The target is the Bacterial toxin 50 domain-containing protein from Enterococcus, and the binder is a 65-residue minibinder.

Target sequence: MANLGIGKDILDKINDVTVWQANKRVKEIKDSKEKLPQQGLVTGGVEGAPPVDAGKQGKHQEGHRNNEQSLEDKSTWIDGENGVRETQEAWEKGRWAENREGTVKEYDTGRVIGSDGVTTEIKVHIDGKGNIHGCPKIPPKEE

Starting binder sequence: PSFKEIIEMIIEAVKDAQDILNIAKAMVYKSDKLSEDEKDRIVDKIEDILDRLDYIKSRLRLMIQ

Every structure and every verdict on binding below is computed from a modelled complex, not measured in a laboratory.

Round 1 changes two binder residues at once, Ile23Phe in helix 1 and Leu62Ala in helix 2. Ile23 has no steady contact with the target, while Leu62 rests against the target's Pro140 and Glu142. Does this pair impair binding of the binder to the target?

Result: Yes, binding is predicted to be impaired, so the starting design remains the working design. Phe23 still finds no steady partner, and Ala62 loses the contacts Leu62 had. The smaller side chain at 62 probably leaves Pro140 less well covered, though the pair doesn't prove which mutation matters.

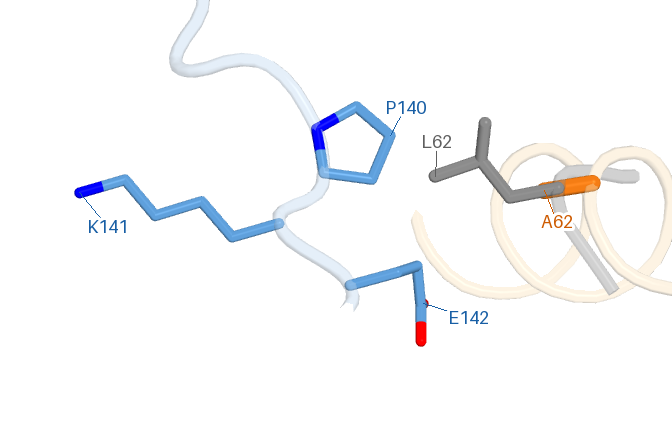
Close-up of Leu62Ala near the target's Pro140, Lys141 and Glu142, with the old side chain in gray, the new one in orange and the target's residues in blue. Dashes in these pictures mark polar contacts in a single prediction; only those that persist from model to model count as bonds in the text.

Round 2 combines Tyr29Gln in helix 1 with Tyr55Val in helix 2. Tyr29 hydrogen-bonds to the backbone of the target's Gly128 and packs against it. Tyr55 packs on Pro140 and hydrogen-bonds to the backbone of Lys141. Does the double mutant bring about stronger binding than the working design?

Result: No, weaker binding is predicted, and the working design is unchanged. Gln29 only grazes Gly128, and Val55 has no steady contact. Contacts made by the binder's Gln18, Asn22 and Lys25 vanish too. Losing two aromatic rings that also hydrogen-bond is a likely cause, but their shares can't be separated.

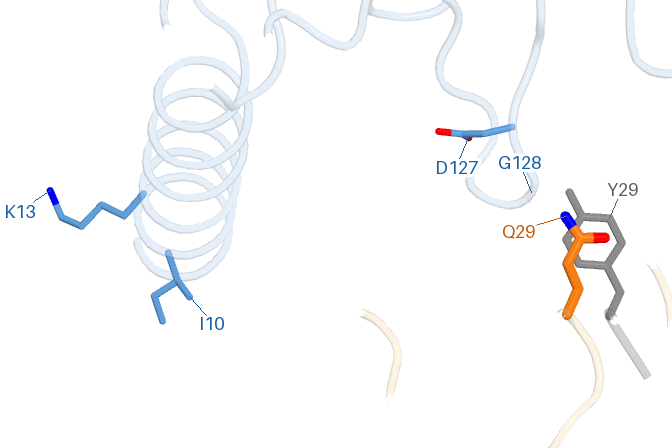
Close-up of Tyr29Gln near the target's Ile10, Lys13, Asp127 and Gly128.

Round 3 makes one mutation, Asp19Ile in helix 1. Asp19 hydrogen-bonds to the target's Asn99. Can you tell whether this variant is better, worse, or the same as the working design for binding the target?

Result: Worse, according to the prediction, so the working design stands. Ile19 makes no steady contact, and Lys15 loses its salt bridge with the target's Glu98. A greasy side chain can't hydrogen-bond to polar Asn99, which probably explains the drop.

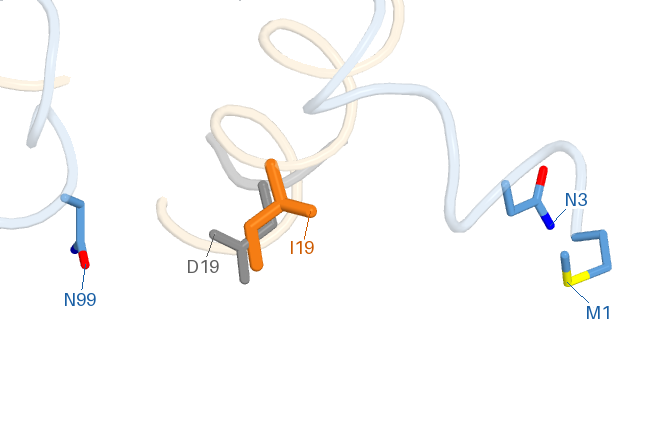
Close-up of Asp19Ile near the target's Met1, Asn3 and Asn99.

Round 4 tries Lys57Arg in helix 2, where Lys57 forms a salt bridge with the target's Glu98. Does the variant lose or gain affinity relative to the working design?

Result: Neither; predicted affinity is about the same, and the mutation is not carried forward. Arg57 keeps the salt bridge and adds a hydrogen bond to the backbone of Glu98. Since both side chains are positively charged, the main attraction to Glu98 likely survives the swap.

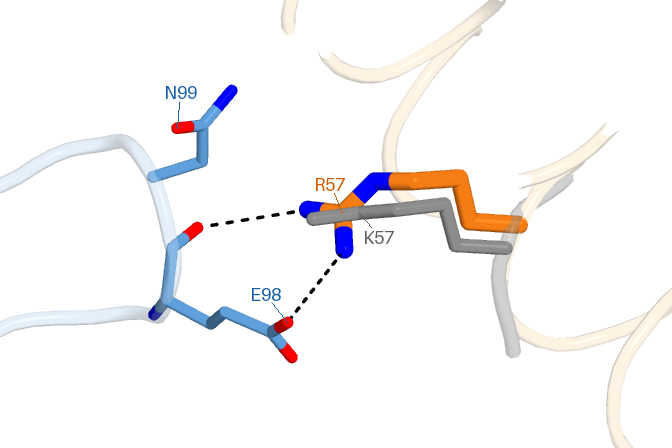
Close-up of Lys57Arg near the target's Glu98 and Asn99.

Round 5 tests Gln18Thr in helix 1. Gln18 packs against the target's Asn99. What is the effect on binding?

Result: Neutral, as predicted, and the working design keeps Gln18. The shorter Thr18 hardly reaches Asn99, and salt bridges made by the binder's Lys15 and Asp54 disappear as well. That binding holds up anyway suggests the Gln18 contact contributes little.

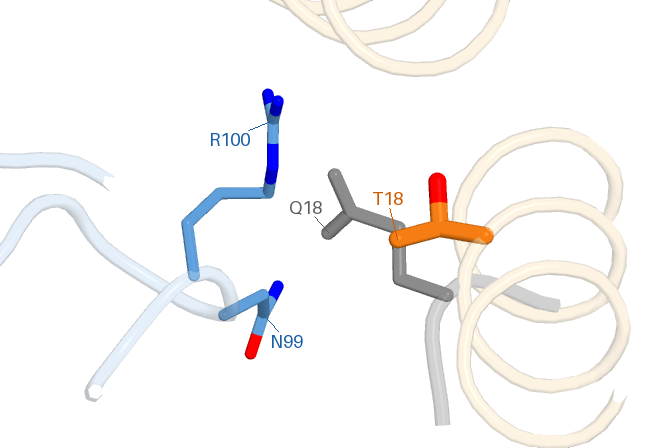
Close-up of Gln18Thr near the target's Asn99 and Arg100.

Round 6 places a proline in helix 2 with Asp54Pro. Asp54 forms a salt bridge with the target's Arg100, though it also sits near Glu106, which carries the same negative charge. Does Asp54Pro impair binding?

Result: Yes, the model predicts weaker binding, and the working design holds. Pro54 has no steady contact, the binder's pose shifts, and Ser58 and Arg59 both come away from Pro140. Proline removes the negative charge and tends to disrupt helices, so either effect could be responsible.

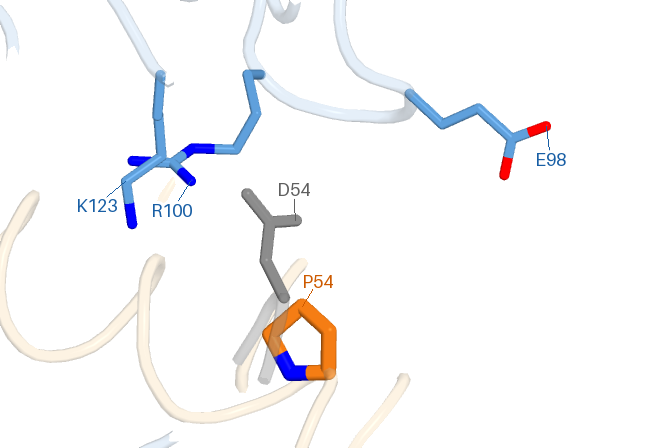
Close-up of Asp54Pro near the target's Glu98, Arg100 and Lys123.

Round 7 pairs Gln18Met in helix 1 with Ser58Gly in helix 2. Gln18 packs on the target's Asn99, and Ser58 on its Pro140. Does the pair bind more strongly than the working design?

Result: Yes, stronger binding is predicted, and both mutations enter the working design. Met18 still packs on Asn99, while Gly58 scarcely meets Pro140. Elsewhere, Asn22 now packs on Glu101, Asp48 forms a salt bridge with Lys74, and Asp54 trades Arg100 for Lys137. These new contacts may explain the gain, but neither mutation can claim it alone.

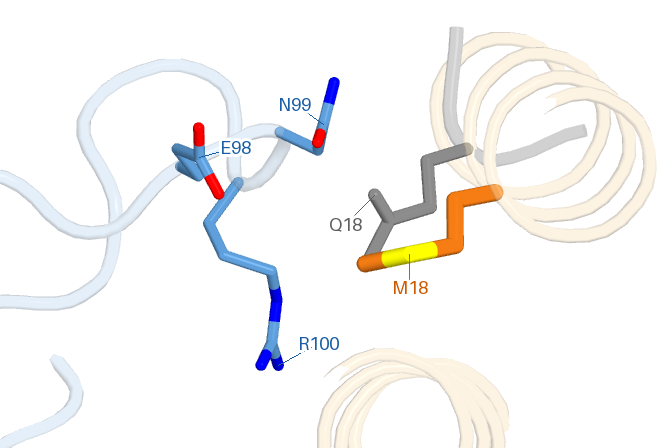
Close-up of Gln18Met near the target's Glu98, Asn99 and Arg100.

Round 8 applies Lys57Ala and Arg61Ser, both in helix 2. Lys57 forms a salt bridge with the target's Glu98 and a hydrogen bond to Asn99; Arg61 forms a second salt bridge with Glu98. Is this variant better, worse, or the same as the working design?

Result: Far worse, by prediction, so both positive residues stay. Neither Ala57 nor Ser61 makes a steady contact, and Met18 and Asn22 lose their packing. The likely reason is that Glu98 is left without either of these positive partners.

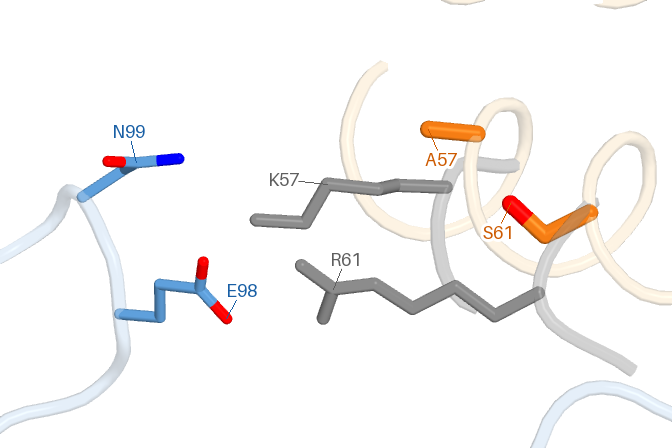
Close-up of Lys57Ala and Arg61Ser near the target's Glu98 and Asn99.

Round 9 brings Lys57Arg back, now with Asp19Asn. In the working design, Asp19 only brushes the target's Asn99, while Lys57 forms a salt bridge with Glu98 and a hydrogen bond to Asn99. I'd be thankful to know: does the double mutant lose or gain affinity?

Result: It gains affinity in the prediction, and both mutations join the working design. Asn19 hydrogen-bonds to Asn99. Arg57 keeps both earlier interactions, packs on Glu98 and hydrogen-bonds to its backbone. The added polar contacts plausibly help. Lys57Arg alone was neutral in the starting design, but that background was different, so the credit stays shared.

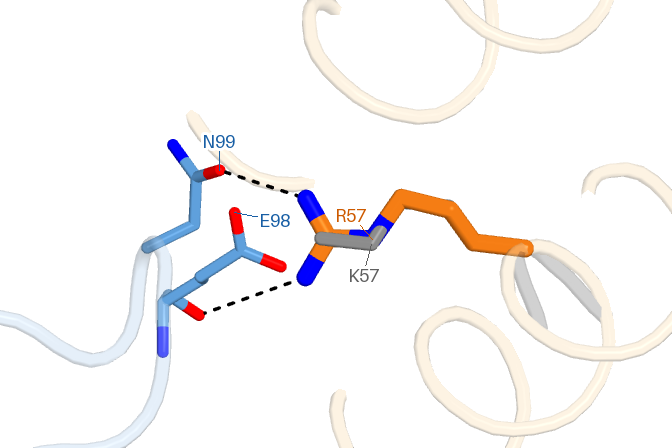
Close-up of Lys57Arg near the target's Glu98 and Asn99.

Round 10 introduces Gly58Phe and Leu62Arg in helix 2. Gly58 barely meets the target's Pro140, whereas Leu62 packs on Pro140 and Lys141. What is the effect on binding?

Result: Negative, and strongly so in the prediction; the working design is kept. Phe58 and Arg62 both lack steady contacts, and Arg59 also loses its packing on Pro140. A bulky ring at 58 and a charge in place of greasy Leu62 may both fit poorly here, but the round doesn't separate them.

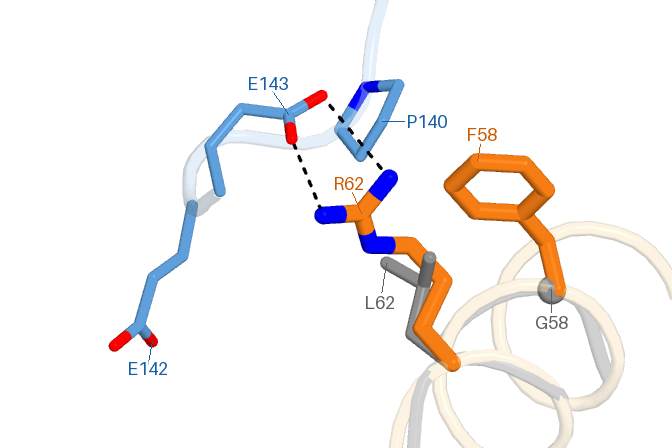
Close-up of Leu62Arg and Gly58Phe near the target's Pro140, Glu142 and Glu143, with the old binder laid onto the new pose.

Round 11 changes Asp40Trp and Arg59Met, both in helix 2. Asp40 forms a salt bridge with the target's Lys56, despite lying near like-charged Asp127. Arg59 packs on Pro140 and hydrogen-bonds to the backbone of Lys141. Do these mutations together impair binding?

Result: Yes, binding is predicted to weaken, and neither is adopted. Trp40 packs on Asp127 and Gly128, but Met59 only skims Pro140 and Lys141. The new aromatic packing apparently doesn't repay the lost salt bridge and hydrogen bond, though the two sites remain untangled.

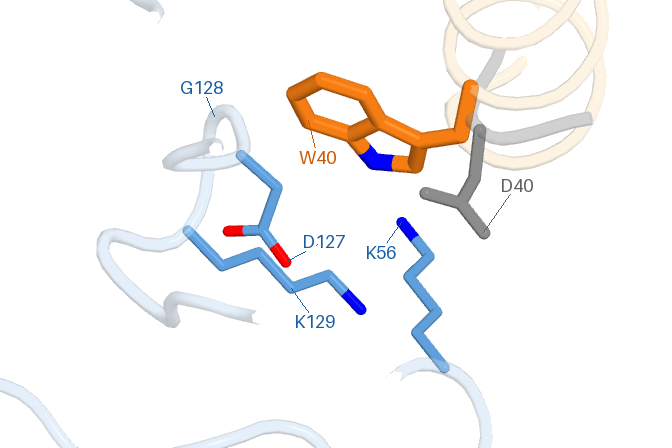
Close-up of Asp40Trp near the target's Lys56, Asp127, Gly128 and Lys129.

Round 12 returns to position 54 in helix 2 with Asp54Tyr. Asp54 now forms a salt bridge with the target's Lys137, while still lying close to negative Glu106. Does the mutation bring about stronger binding than the working design?

Result: No, binding is predicted to be far weaker, and Asp54 stays. The model can't settle on a reliable placement for this variant, so its contacts can't be read. Replacing a small acid with a large, uncharged ring removes the partner for Lys137, which may be part of the problem.

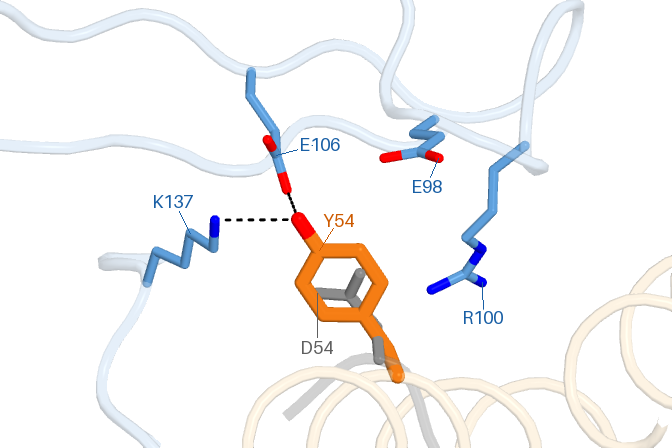
Close-up of Asp54Tyr near the target's Glu98, Arg100, Glu106 and Lys137.

Round 13 makes a subtle change in helix 2, Glu47Asp. Glu47 forms a salt bridge with the target's Arg100, and its backbone also hydrogen-bonds to that residue. It hydrogen-bonds to Thr103 and packs on His125 as well. Is the variant better, worse, or the same as the working design?

Result: Better, the prediction says, and Asp47 enters the working design. Asp47 keeps the salt bridge with Arg100 and the packing on His125, but both hydrogen bonds are gone. Keeping the negative charge fits with binding being retained; the contacts don't explain why it improves.

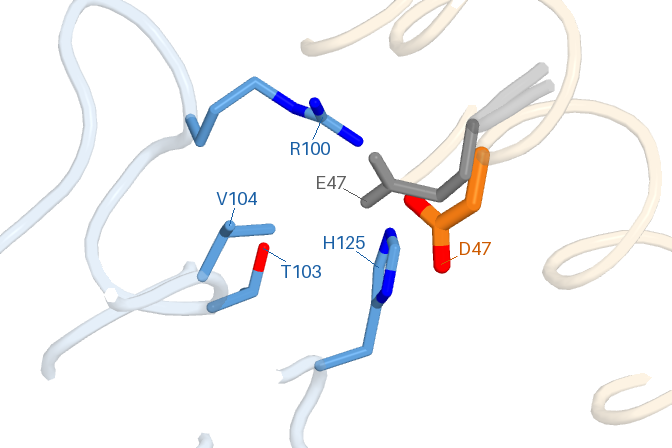
Close-up of Glu47Asp near the target's Arg100, Thr103, Val104 and His125.

Round 14 puts two phenylalanines into helix 1, Lys25Phe and Tyr29Phe. Lys25 hydrogen-bonds to the target's Thr103, and Tyr29 packs on Gly128. Does this variant lose or gain affinity relative to the working design?

Result: It loses a great deal of predicted affinity, so neither mutation is kept. Phe25 packs on Thr103, and Phe29 reaches both Ile10 and Gly128. Extra greasy contact evidently doesn't compensate here. The lost hydrogen bond to Thr103 is a plausible cause, but this pair alone can't confirm it.

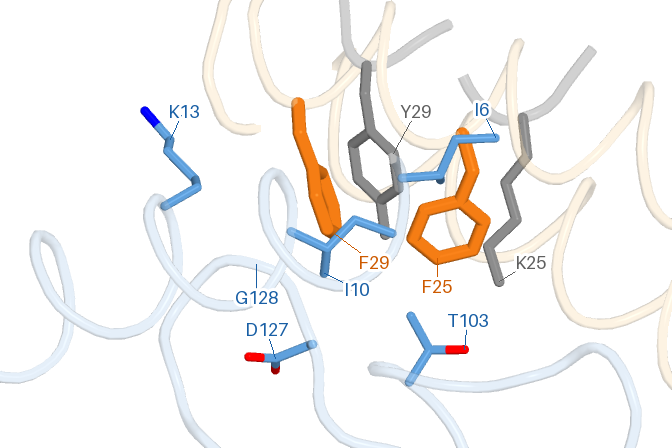
Close-up of Tyr29Phe and Lys25Phe near the target's Ile6, Ile10, Lys13, Thr103, Asp127 and Gly128.

Round 15 looks at position 25 by itself, with Lys25Leu in helix 1. Lys25 still hydrogen-bonds to the target's Thr103 in the working design. What is the effect on binding?

Result: Negative, with a large predicted loss, and Lys25 remains. Leu25 barely meets Thr103. Asn19 gains a hydrogen bond to Asn99, yet that doesn't rescue the variant. With only one mutation made, the fall traces to position 25, probably because leucine can't replace lysine's hydrogen bond.

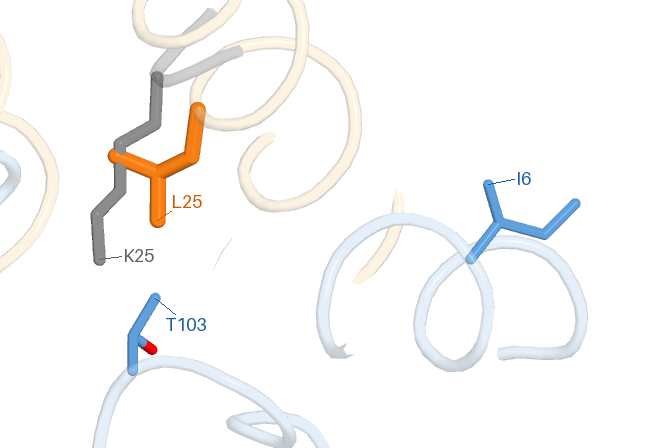
Close-up of Lys25Leu near the target's Ile6 and Thr103.

Round 16 joins Lys25Leu in helix 1 to Arg57His in helix 2. Lys25 hydrogen-bonds to the target's Thr103. Arg57 forms a salt bridge with Glu98, packs on it, and hydrogen-bonds to its backbone and to Asn99. Does the combination impair binding?

Result: Yes, severely, in the prediction, and the working design is untouched. Leu25 just grazes Arg100, and His57 has no steady contact. Lys25Leu alone already causes a large loss, so the further cost of losing Arg57's polar contacts, though plausible, can't be judged.

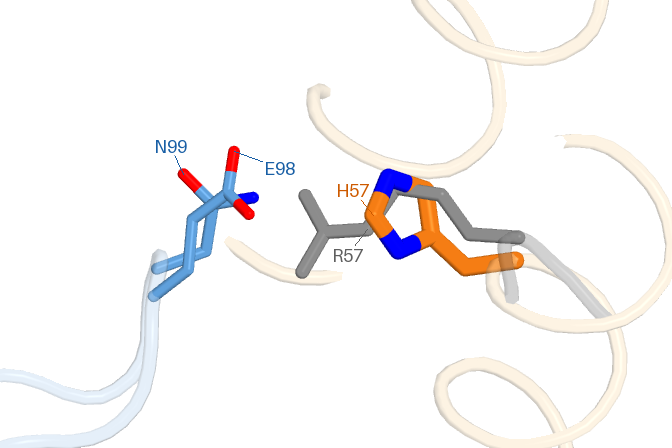
Close-up of Arg57His near the target's Glu98 and Asn99.

Round 17 sets Lys25Glu in helix 1 beside Arg57Lys in helix 2. The working design has Lys25 hydrogen-bonded to the target's Thr103 and Arg57 holding Glu98 and Asn99 as before. Does this pair bring about stronger binding?

Result: No, weaker binding is predicted, and the working design is retained. Glu25 hardly contacts Thr103, while Lys57 keeps its salt bridge with Glu98 and hydrogen bond to Asn99. That points towards position 25 as the likelier weak spot, without proving it.

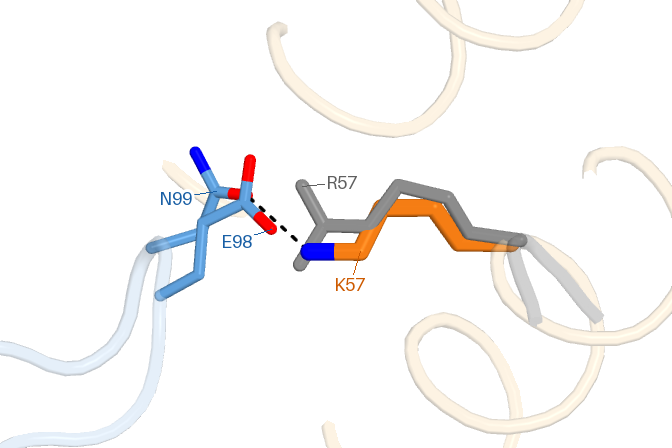
Close-up of Arg57Lys near the target's Glu98 and Asn99.

Round 18 tests Asp47Trp in helix 2. Asp47 forms a salt bridge with the target's Arg100 and packs on His125. Is this variant better, worse, or the same as the working design?

Result: Far worse, as predicted, and Asp47 stays. The model finds no dependable placement, so no new contacts can be trusted. Trading a small acid for a large, uncharged ring removes the charge that pairs with Arg100, a likely contributor.

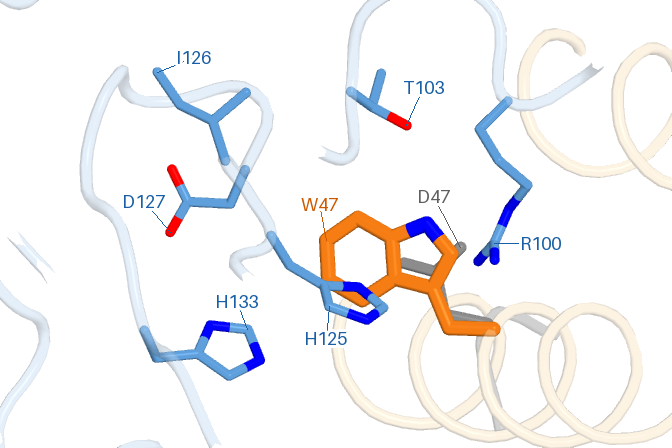
Close-up of Asp47Trp near the target's Arg100, Thr103, His125, Ile126, Asp127 and His133.

The best design overall is therefore the one reached with Glu47Asp. It carries Gln18Met, Asp19Asn, Glu47Asp, Lys57Arg and Ser58Gly, and its predicted binding is far better than that of the starting design.

Final binder sequence: PSFKEIIEMIIEAVKDAMNILNIAKAMVYKSDKLSEDEKDRIVDKIDDILDRLDYIRGRLRLMIQ

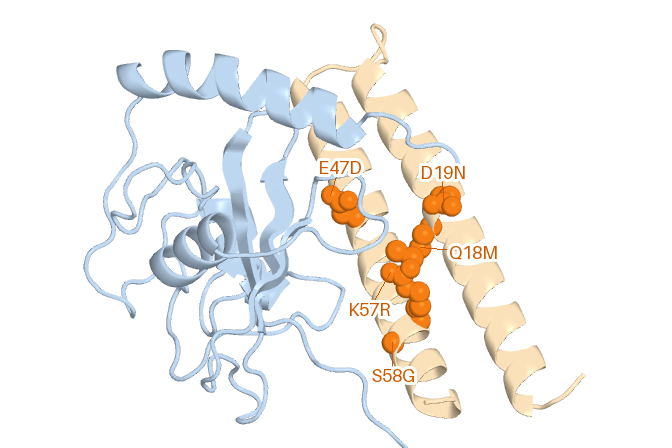
The whole final complex, with the target in pale blue, the binder in pale orange, and the side chains that differ from the start as orange spheres.

What does this target want from a binder? Around its Glu98 and Asn99, the predictions favor positive side chains at binder positions 57 and 61. Arginine and lysine both serve at 57, but removing both positive residues is very costly. Position 19 seems to want a polar residue rather than a greasy one; asparagine did well there alongside Arg57. Near Thr103, lysine at 25 is the clearest single requirement: leucine alone is predicted to cost a great deal, and no replacement tried there came out ahead.

Facing the target's Arg100, His125 and Lys137, the predictions favor small acids at 47 and 54. Tryptophan at 47, and proline or tyrosine at 54, are best avoided. Asp51 also pairs with Arg100 and Lys123 in the final model, but it was never tested.

Along Pro140, Tyr55 and Leu62 supply packing, and Arg59 adds polar contacts. Keeping them is the safer choice, as is keeping Tyr29 by Gly128 and Asp40 by Lys56, though these positions were changed only in pairs. Position 18 is more forgiving, and a small residue at 58 looks safer than a bulky one, again with the doubt that comes from paired changes.